# Fitting a nanobody to a chagasin domain

The starting design is a 115-residue nanobody that has no reliably predicted way of sitting on its target, a proteinase inhibitor I42 chagasin domain-containing protein from Chloroflexota.

Target sequence: MPGSVWRITSPKANETLDGVLPIVGTADFRPEDVQFYKFELGMPRADNPNEFDWVTLGETRNTPVINGQMEWLYANGLPPGTYILRLILVQWDGNYVGQPYEVAFTIAR

Starting nanobody: QVQLQESGGGLVQAGGSLRLSCAASGSIVSKAVTTWYRQAPGKQREWVATMLNERYLIYASSVEGRFTLSRDNAKNTVYLQMNSLKPEDTAVYYCNLVYKGKEYWGQGTQVTVSS

Modelled complex:
């Protein structure tokens, strides 16, 4: 979708995380093009850590954000492993705008 | 201010069952991430189970298949159903709830499993 921008600036890729963290970045779009944006957390599968179960994180939102907090990441309840956080813009027809923006992170404790 | 109250602990024989409750004073349980931890005397606190949302429930391997999370949004309460209890499940169990960046803890409830 021309003119749409979406990215996560915090947390950064490949960080080790704990606690409760703000998700910071940009979801800039025209309301006529994008119905909402959402975050999903990719939960590594126990028997195949290269496969993920995707879980909606928080709520859908429809107000653009530029370089600001968009959601909360609750790392304190996650077992050790490698996870993916992704930001998705969803059009009015239900299709995604482009590709999700993804950030991998690790829980060590 | 949200307050959490755990209940349902007690003394039970091995093989028995208990249901722990974690009641919140505000209407936030339906949107919160809820985690149960436990701590036995002289040991570090151990993660037991997490409800990310009603469709994603995660359990420690030591309790998987025996413990079940659920919630009642109308009562603002999360439950931990503990079946097939073992002496090694003996601990103080703590409810942790996170909502909109704020973390809340209960006081803990004692579970004692006799052999």
């Amino acid at each position: 979708m021309p003119g749409s921008v979406w990215r996560i600036t915090s947390p950064k890729a490949n960080e080790t995380l704990d606690g409760v963290l703000p998700i910071v970045g940009t979801a800039d779009f025209r309301p006529e093009d994008v119905q909402f944006y959402k975050f999903e957390l990719g939960m590594p599968r126990a028997d195949n850590p290269n496969e993920f179960d995707w879980v909606t994180l928080g709520e859908t939102r429809n107000t653009p954000v530029i370089n600001g907090q968009m959601e909360w990441l609750y790392a304190n309840g996650l077992p050790p492993g490698t996870y993916i956080l992704r930001l998705i813009l969803v059009q009015w027809d239900g299709n995604y705008v482009g590709q999700p923006y993804e950030v991998a992170f690790t829980i060590a404790r | 201010q949200v307050q959490l109250q755990e209940s349902g602990g007690g003394l039970v024989q091995a093989g028995g069952s208990l249901r722990l409750s974690c009641a919140a004073s505000g209407s936030i349980v339906s949107k919160a991430v809820t985690t149960w931890y436990r701590q036995a005397p002289g040991k570090q606190r151990e993660w037991v189970a997490t409800m990310l949302n009603e469709r994603y429930l995660i359990y420690a391997s030591s309790v998987e298949g025996r413990f079940t999370l659920s919630r009642d949004n109308a009562k603002n309460t999360v439950y931990l159903q503990m079946n097939s209890l073992k002496p090694e499940d003996t601990a103080v169990y703590y409810c942790n709830l996170v909502y909109k960046g704020k973390e809340y803890w209960g006081q803990g409830t004692q579970v004692t499993v006799s052999s």

All structures and outcomes here are computed, and none is confirmed by experiment. Residues are numbered sequentially along each chain, without an antibody numbering scheme. Every replacement is made in the nanobody, on the best version so far, called the working design.

## 1. Ile58Tyr

Ile58 lies in CDR2, its partners uncertain. Does Ile58Tyr leave predicted binding intact?

No, it impairs it, and isoleucine stays. The variant's placement is also uncertain, so contacts cannot explain the loss.

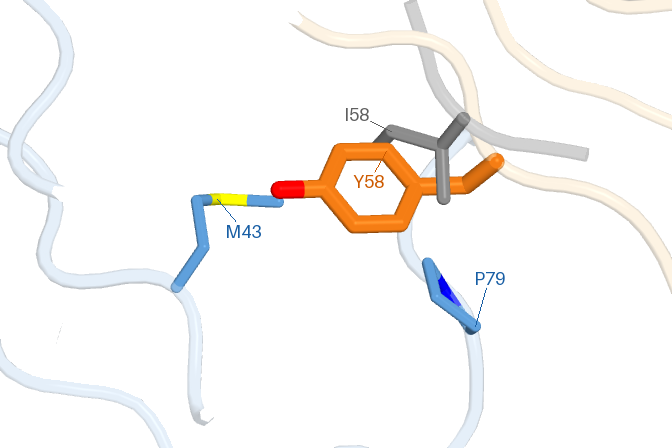
Ile58Tyr near target Met43 and Pro79, with the old side chain gray, the new one orange and target residues blue. In every panel, a dashed line is a polar contact in that particular model; the text follows the consensus of the predictions, so the two can differ.

## 2. Lys102Val

Lys102, in CDR3, has no dependable contacts. Is the Lys102Val variant's predicted binding stronger or weaker?

Neither; it is about equal. Trading a positive charge for a small hydrophobic group leaves the nanobody's position unresolved, and lysine is kept.

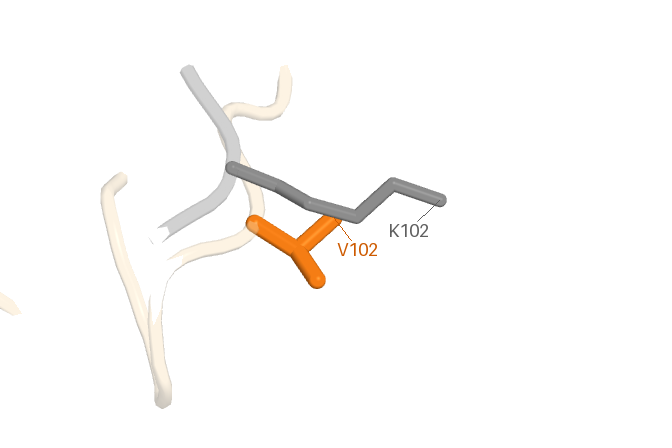
Lys102Val, with no target residue near enough to draw.

## 3. Tyr56Gly

Tyr56 is an aromatic CDR2 residue with no assignable partner. What does Tyr56Gly do to predicted affinity?

It raises it, and Gly56 enters the working design. The nanobody now takes a definite position, with glycine just grazing target Val55. Since glycine offers so little surface, the likely benefit is the removal of an obstructing ring.

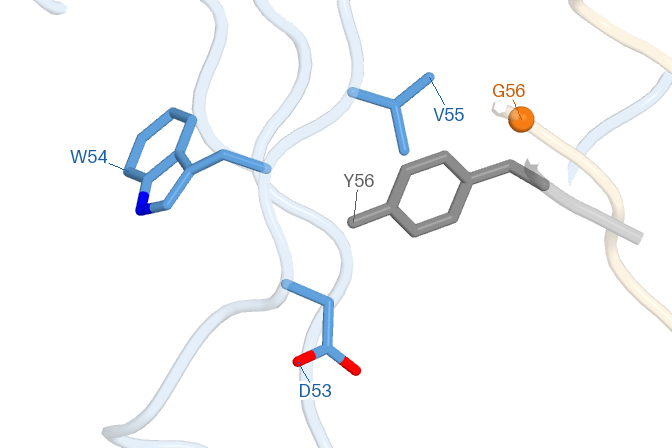
Tyr56Gly beside target Asp53, Trp54 and Val55.

## 4. Tyr99Val

In CDR3, Tyr99 lightly brushes target Tyr74. Does Tyr99Val damage modelled binding?

It does, so tyrosine remains. Valine makes the same faint contact, which leaves the loss unexplained. A short, branched side chain may suit this loop less well.

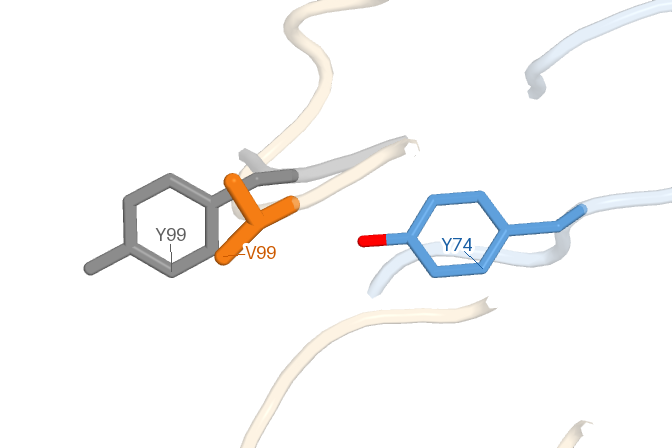
Tyr99Val next to target Tyr74.

## 5. Tyr99Asp

Tyr99Asp puts an acid in place of the same ring at the edge of target Tyr74. Would you expect a stronger or weaker binder?

Weaker, by prediction, and Tyr99 stays. The complex loses its defined arrangement. Aspartate is short, like valine, and its negative charge may be a further handicap.

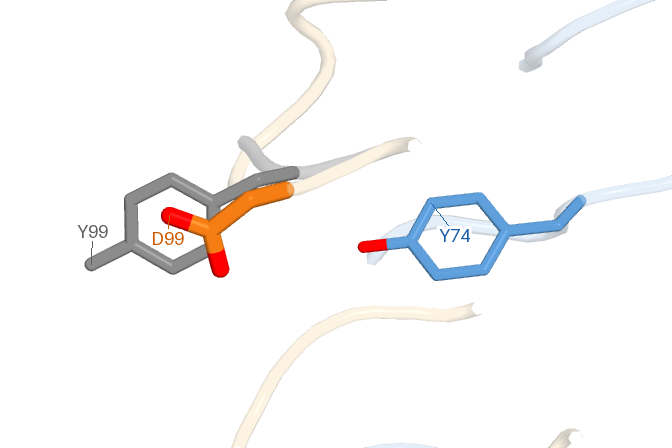
Tyr99Asp next to target Tyr74.

## 6. Glu103Asp

Glu103 in CDR3 forms a hydrogen bond with target Asn76. Is the Glu103Asp variant a downgrade from the working design?

Yes, a large predicted downgrade, so glutamate is retained. The nanobody no longer has a clear placement. Aspartate keeps the charge but is one methylene shorter, suggesting that the acid needs enough reach to meet its partner.

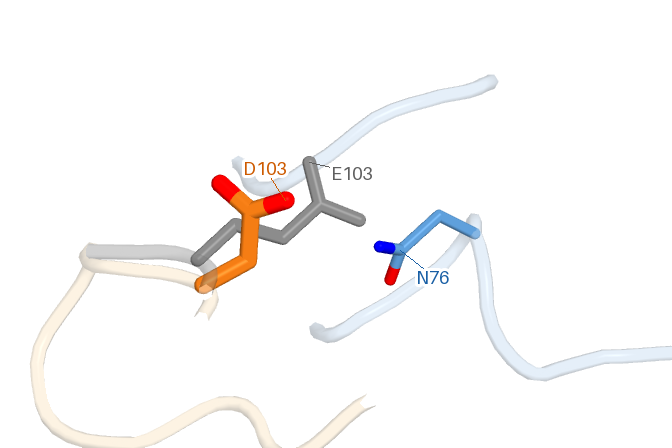
Glu103Asp with target Asn76.

## 7. Gly56Ala

Gly56 only skims target Val55. Does adding a methyl group through Gly56Ala leave predicted binding intact?

Yes, essentially untouched. Alanine rests against target Val55, and binder Leu52 gains contact with target Leu78. There seems to be room for a methyl, but the added contacts bring no clear benefit, and glycine stays.

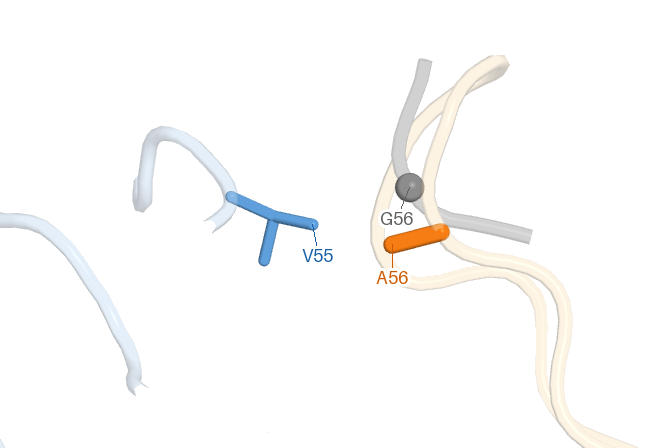
Gly56Ala beside target Val55.

## 8. Val98Thr

Val98 in CDR3 lies against target Val20 and Tyr74. Which word fits the Val98Thr variant's predicted binding, stronger or weaker?

Stronger, and Thr98 is carried forward. It keeps both contacts, while binder Glu103 now also leans on target Val20. Threonine has nearly valine's shape, with a hydroxyl replacing one methyl, so it may preserve the fit while better suiting partly polar surroundings.

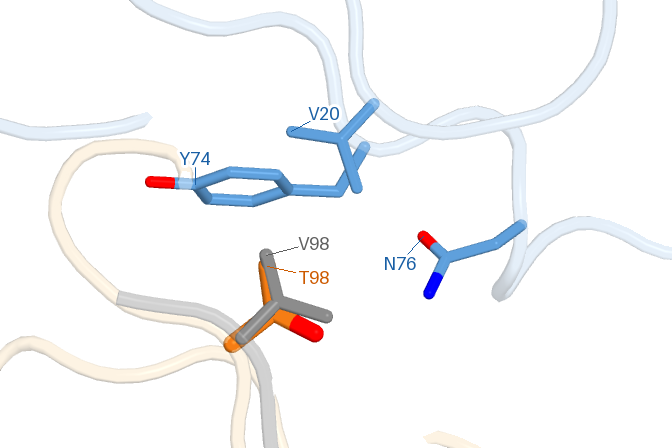
Val98Thr among target Val20, Tyr74 and Asn76.

## 9. Gly56Tyr

With Thr98 in place, binder Gly56 still grazes target Val55. What does Gly56Tyr, which restores the original residue, do to computed affinity?

It lowers it sharply, and glycine is kept. The nanobody's position becomes uncertain again, supporting the idea that a ring here obstructs the fit.

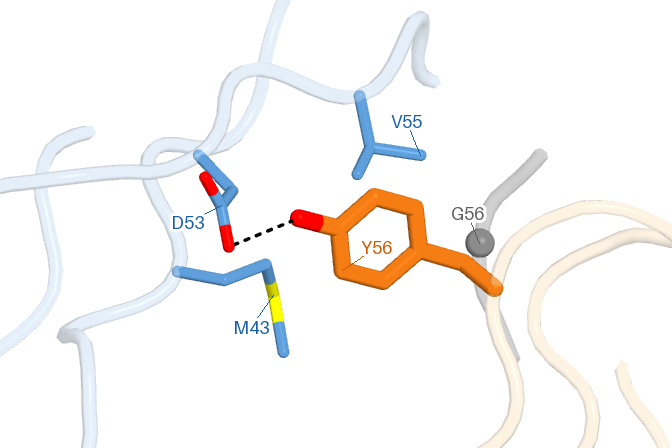
Gly56Tyr with target Met43, Asp53 and Val55.

## 10. Asn53Tyr

The binder's Asn53, in CDR2, hydrogen-bonds to the backbone of target Thr56. Does Asn53Tyr harm predicted binding?

It does, severely, so asparagine remains. No dependable arrangement emerges for the variant. A compact amide can approach a backbone closely, whereas tyrosine probably carries its hydroxyl too far out and crowds the site.

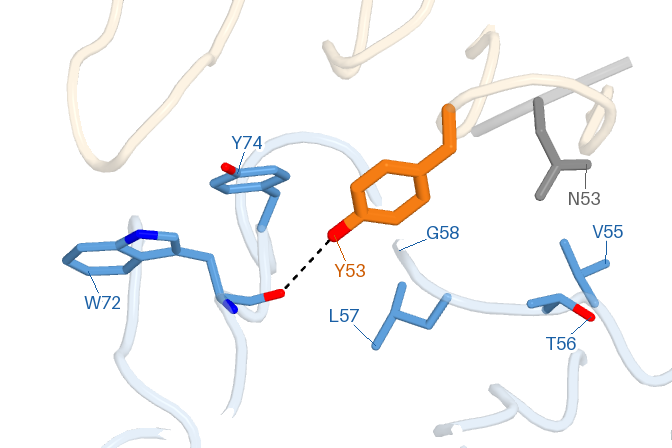
Asn53Tyr near target Val55, Thr56, Trp72 and Tyr74.

## 11. Lys100Arg

Lys100 in CDR3 makes a backbone hydrogen bond to target Tyr74. Would Lys100Arg give a stronger or weaker binder?

Neither; the prediction is comparable to before, and lysine stays. Arginine preserves both the bond and the positive charge. A bond made through the main chain plausibly depends little on which of these similar side chains is attached.

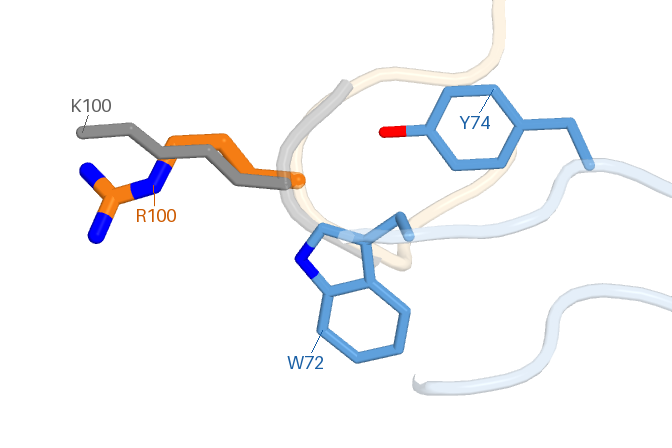
Lys100Arg beside target Trp72 and Tyr74.

## 12. Gly56Arg

Gly56Arg places a long, charged side chain where glycine scarcely meets target Val55. Should this variant count as a downgrade?

Yes, the predicted loss is large, and Gly56 stays. The nanobody has no settled placement. As with tyrosine, bulk is the likely problem.

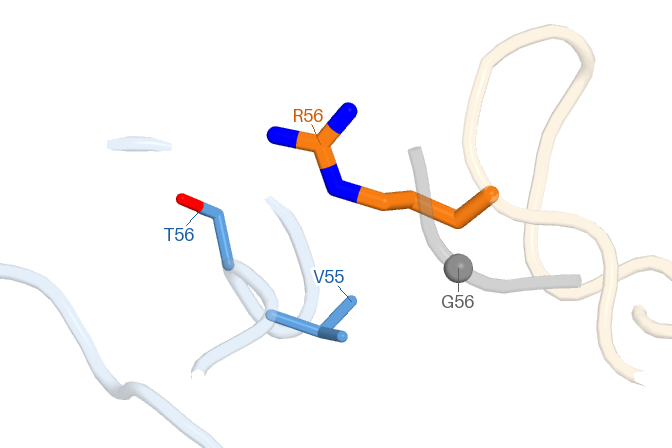
Gly56Arg near target Val55 and Thr56.

## 13. Glu103Tyr

Binder Glu103 now rests on target Val20 and hydrogen-bonds to target Asn76. Does Glu103Tyr leave modelled binding intact?

No, it greatly impairs it, and glutamate is retained. Tyrosine still lies against target Val20 and bonds to that residue's backbone, but the link to Asn76 is gone. Together with the aspartate result, this suggests that engaging target Asn76 matters more than making a hydrogen bond elsewhere.

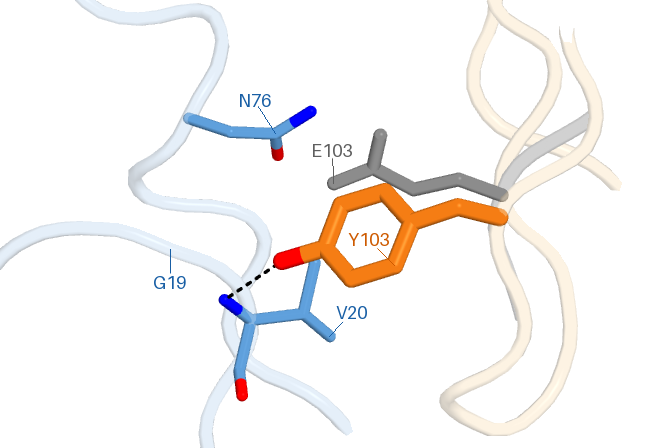
Glu103Tyr with target Gly19, Val20 and Asn76.

## 14. Tyr99Arg

Binder Tyr99 remains in glancing contact with target Tyr74. Is the Tyr99Arg variant predicted to bind more strongly or more weakly?

Neither; it is about level, and tyrosine stays. Arginine brushes the same ring, while binder Glu103 loses its packing against target Val20. Given the losses with valine and aspartate, this position may prefer a long side chain, aromatic or not.

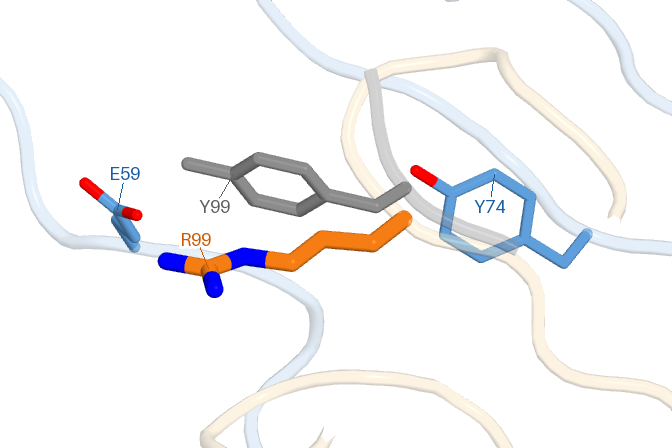
Tyr99Arg near target Glu59 and Tyr74.

## 15. Val33Met

Val33 in CDR1 sits against target Tyr74. What does Val33Met do to predicted affinity?

It raises it greatly, and Met33 joins the working design. Methionine keeps that contact and extends to target Gly77. Elsewhere, binder Lys31 gains a salt bridge with target Glu59, and binder Glu103 now packs against target Asn76. The longer, flexible side chain probably fills space beside the target's glycine, which may help the neighbouring loops settle.

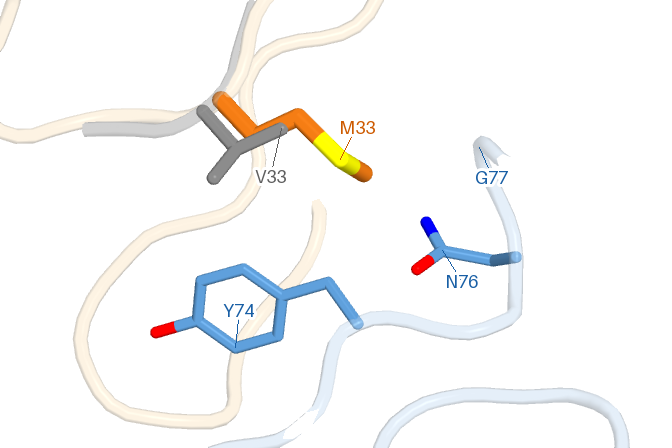
Val33Met with target Tyr74, Asn76 and Gly77.

## 16. Thr98Tyr

In this working design, Thr98 contacts target Val20 and Tyr74 and also hydrogen-bonds to target Asn76. Would you call the Thr98Tyr variant a stronger or weaker binder?

Neither; predicted binding is comparable, so threonine remains. The ring spreads across target Val20, Tyr74, Asn76 and Gly77, and binder Met33 reaches target Leu78. However, threonine's hydrogen bond disappears, and binder Glu103 loses its hold on target Val20 and Asn76. The new packing appears to offset those losses.

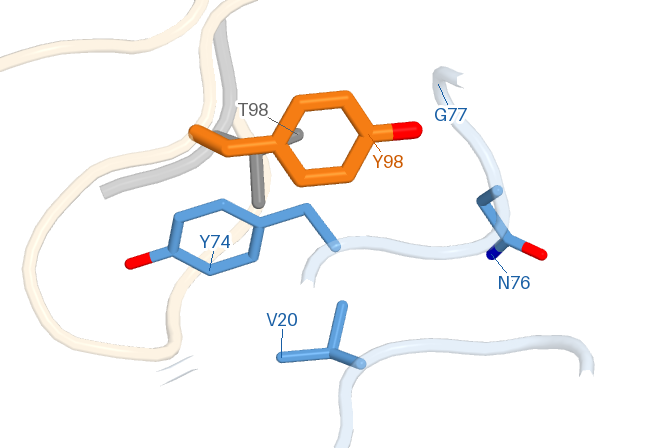
Thr98Tyr among target Val20, Tyr74, Asn76 and Gly77.

## 17. Gly56Arg

Binder Gly56 still only brushes target Val55. With Met33 present, is Gly56Arg a downgrade from the working design?

Yes, a steep predicted one, and glycine is kept. This time arginine lies against target Met43 and Val55 and forms a salt bridge with target Asp53. But binder Lys31 loses its salt bridge, binder Asn53 its bond to the target backbone, and binder Glu103 its packing against target Asn76. Accommodating the large side chain probably shifts the nanobody, costing more than the local contacts repay.

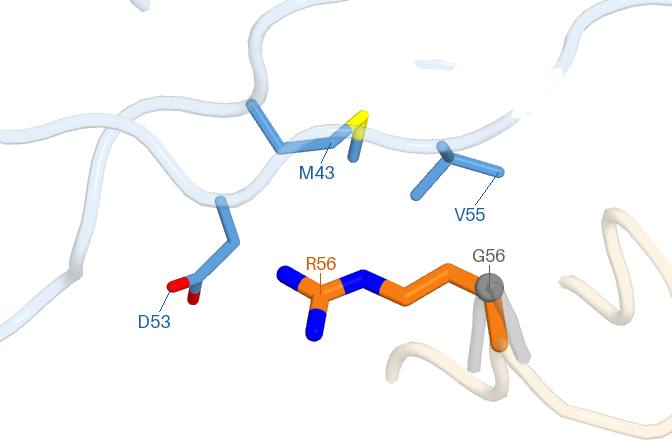
Gly56Arg with target Met43, Asp53 and Val55.

## What this target wants from a binder

The best design is Val33Met + Tyr56Gly + Val98Thr. It is predicted to bind far better than the start, with a confidently modelled interface.

Final sequence: QVQLQESGGGLVQAGGSLRLSCAASGSIVSKAMTTWYRQAPGKQREWVATMLNERGLIYASSVEGRFTLSRDNAKNTVYLQMNSLKPEDTAVYYCNLTYKGKEYWGQGTQVTVSS

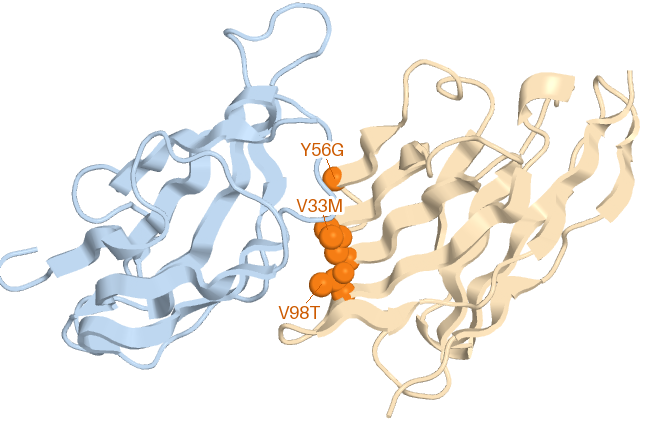
The whole final complex, with the target pale blue, the binder pale orange and Val33Met + Tyr56Gly + Val98Thr marked by orange spheres.

The predictions favor a binder that combines packing and hydrogen bonds along the target's stretch from Tyr74 to Pro79. Binder position 33 does well with a long, flexible methionine covering target Tyr74 and Gly77. Position 98 suits threonine, with tyrosine about as good. Position 103 favors glutamate, which reaches target Asn76. Binder Lys100 and Gly101 add backbone hydrogen bonds to target Tyr74.

Around this center, the predictions favor a compact amide at binder position 53, bonded to the backbone of target Thr56, and glycine or alanine at binder position 56. Binder Ile58 meets the hydrophobic target residues Met43 and Pro79, and position 99 accepts tyrosine or arginine.

Other modelled contacts come from binder residues that are never replaced, so their preferences are untested. Lys31 pairs with target Glu59, while Tyr37 and Thr50 bond to the backbones of target Asn76 and Gly77 respectively. Trp47 covers target Pro79, and Leu52 covers target Met43 and Val55.

In the binder, the predictions argue against bulk at 56, tyrosine at 53, 58 or 103, a shortened acid at 103, and valine or aspartate at 99. They favor judging a replacement by the whole interface, since even a new salt bridge can come at the expense of the contacts around it.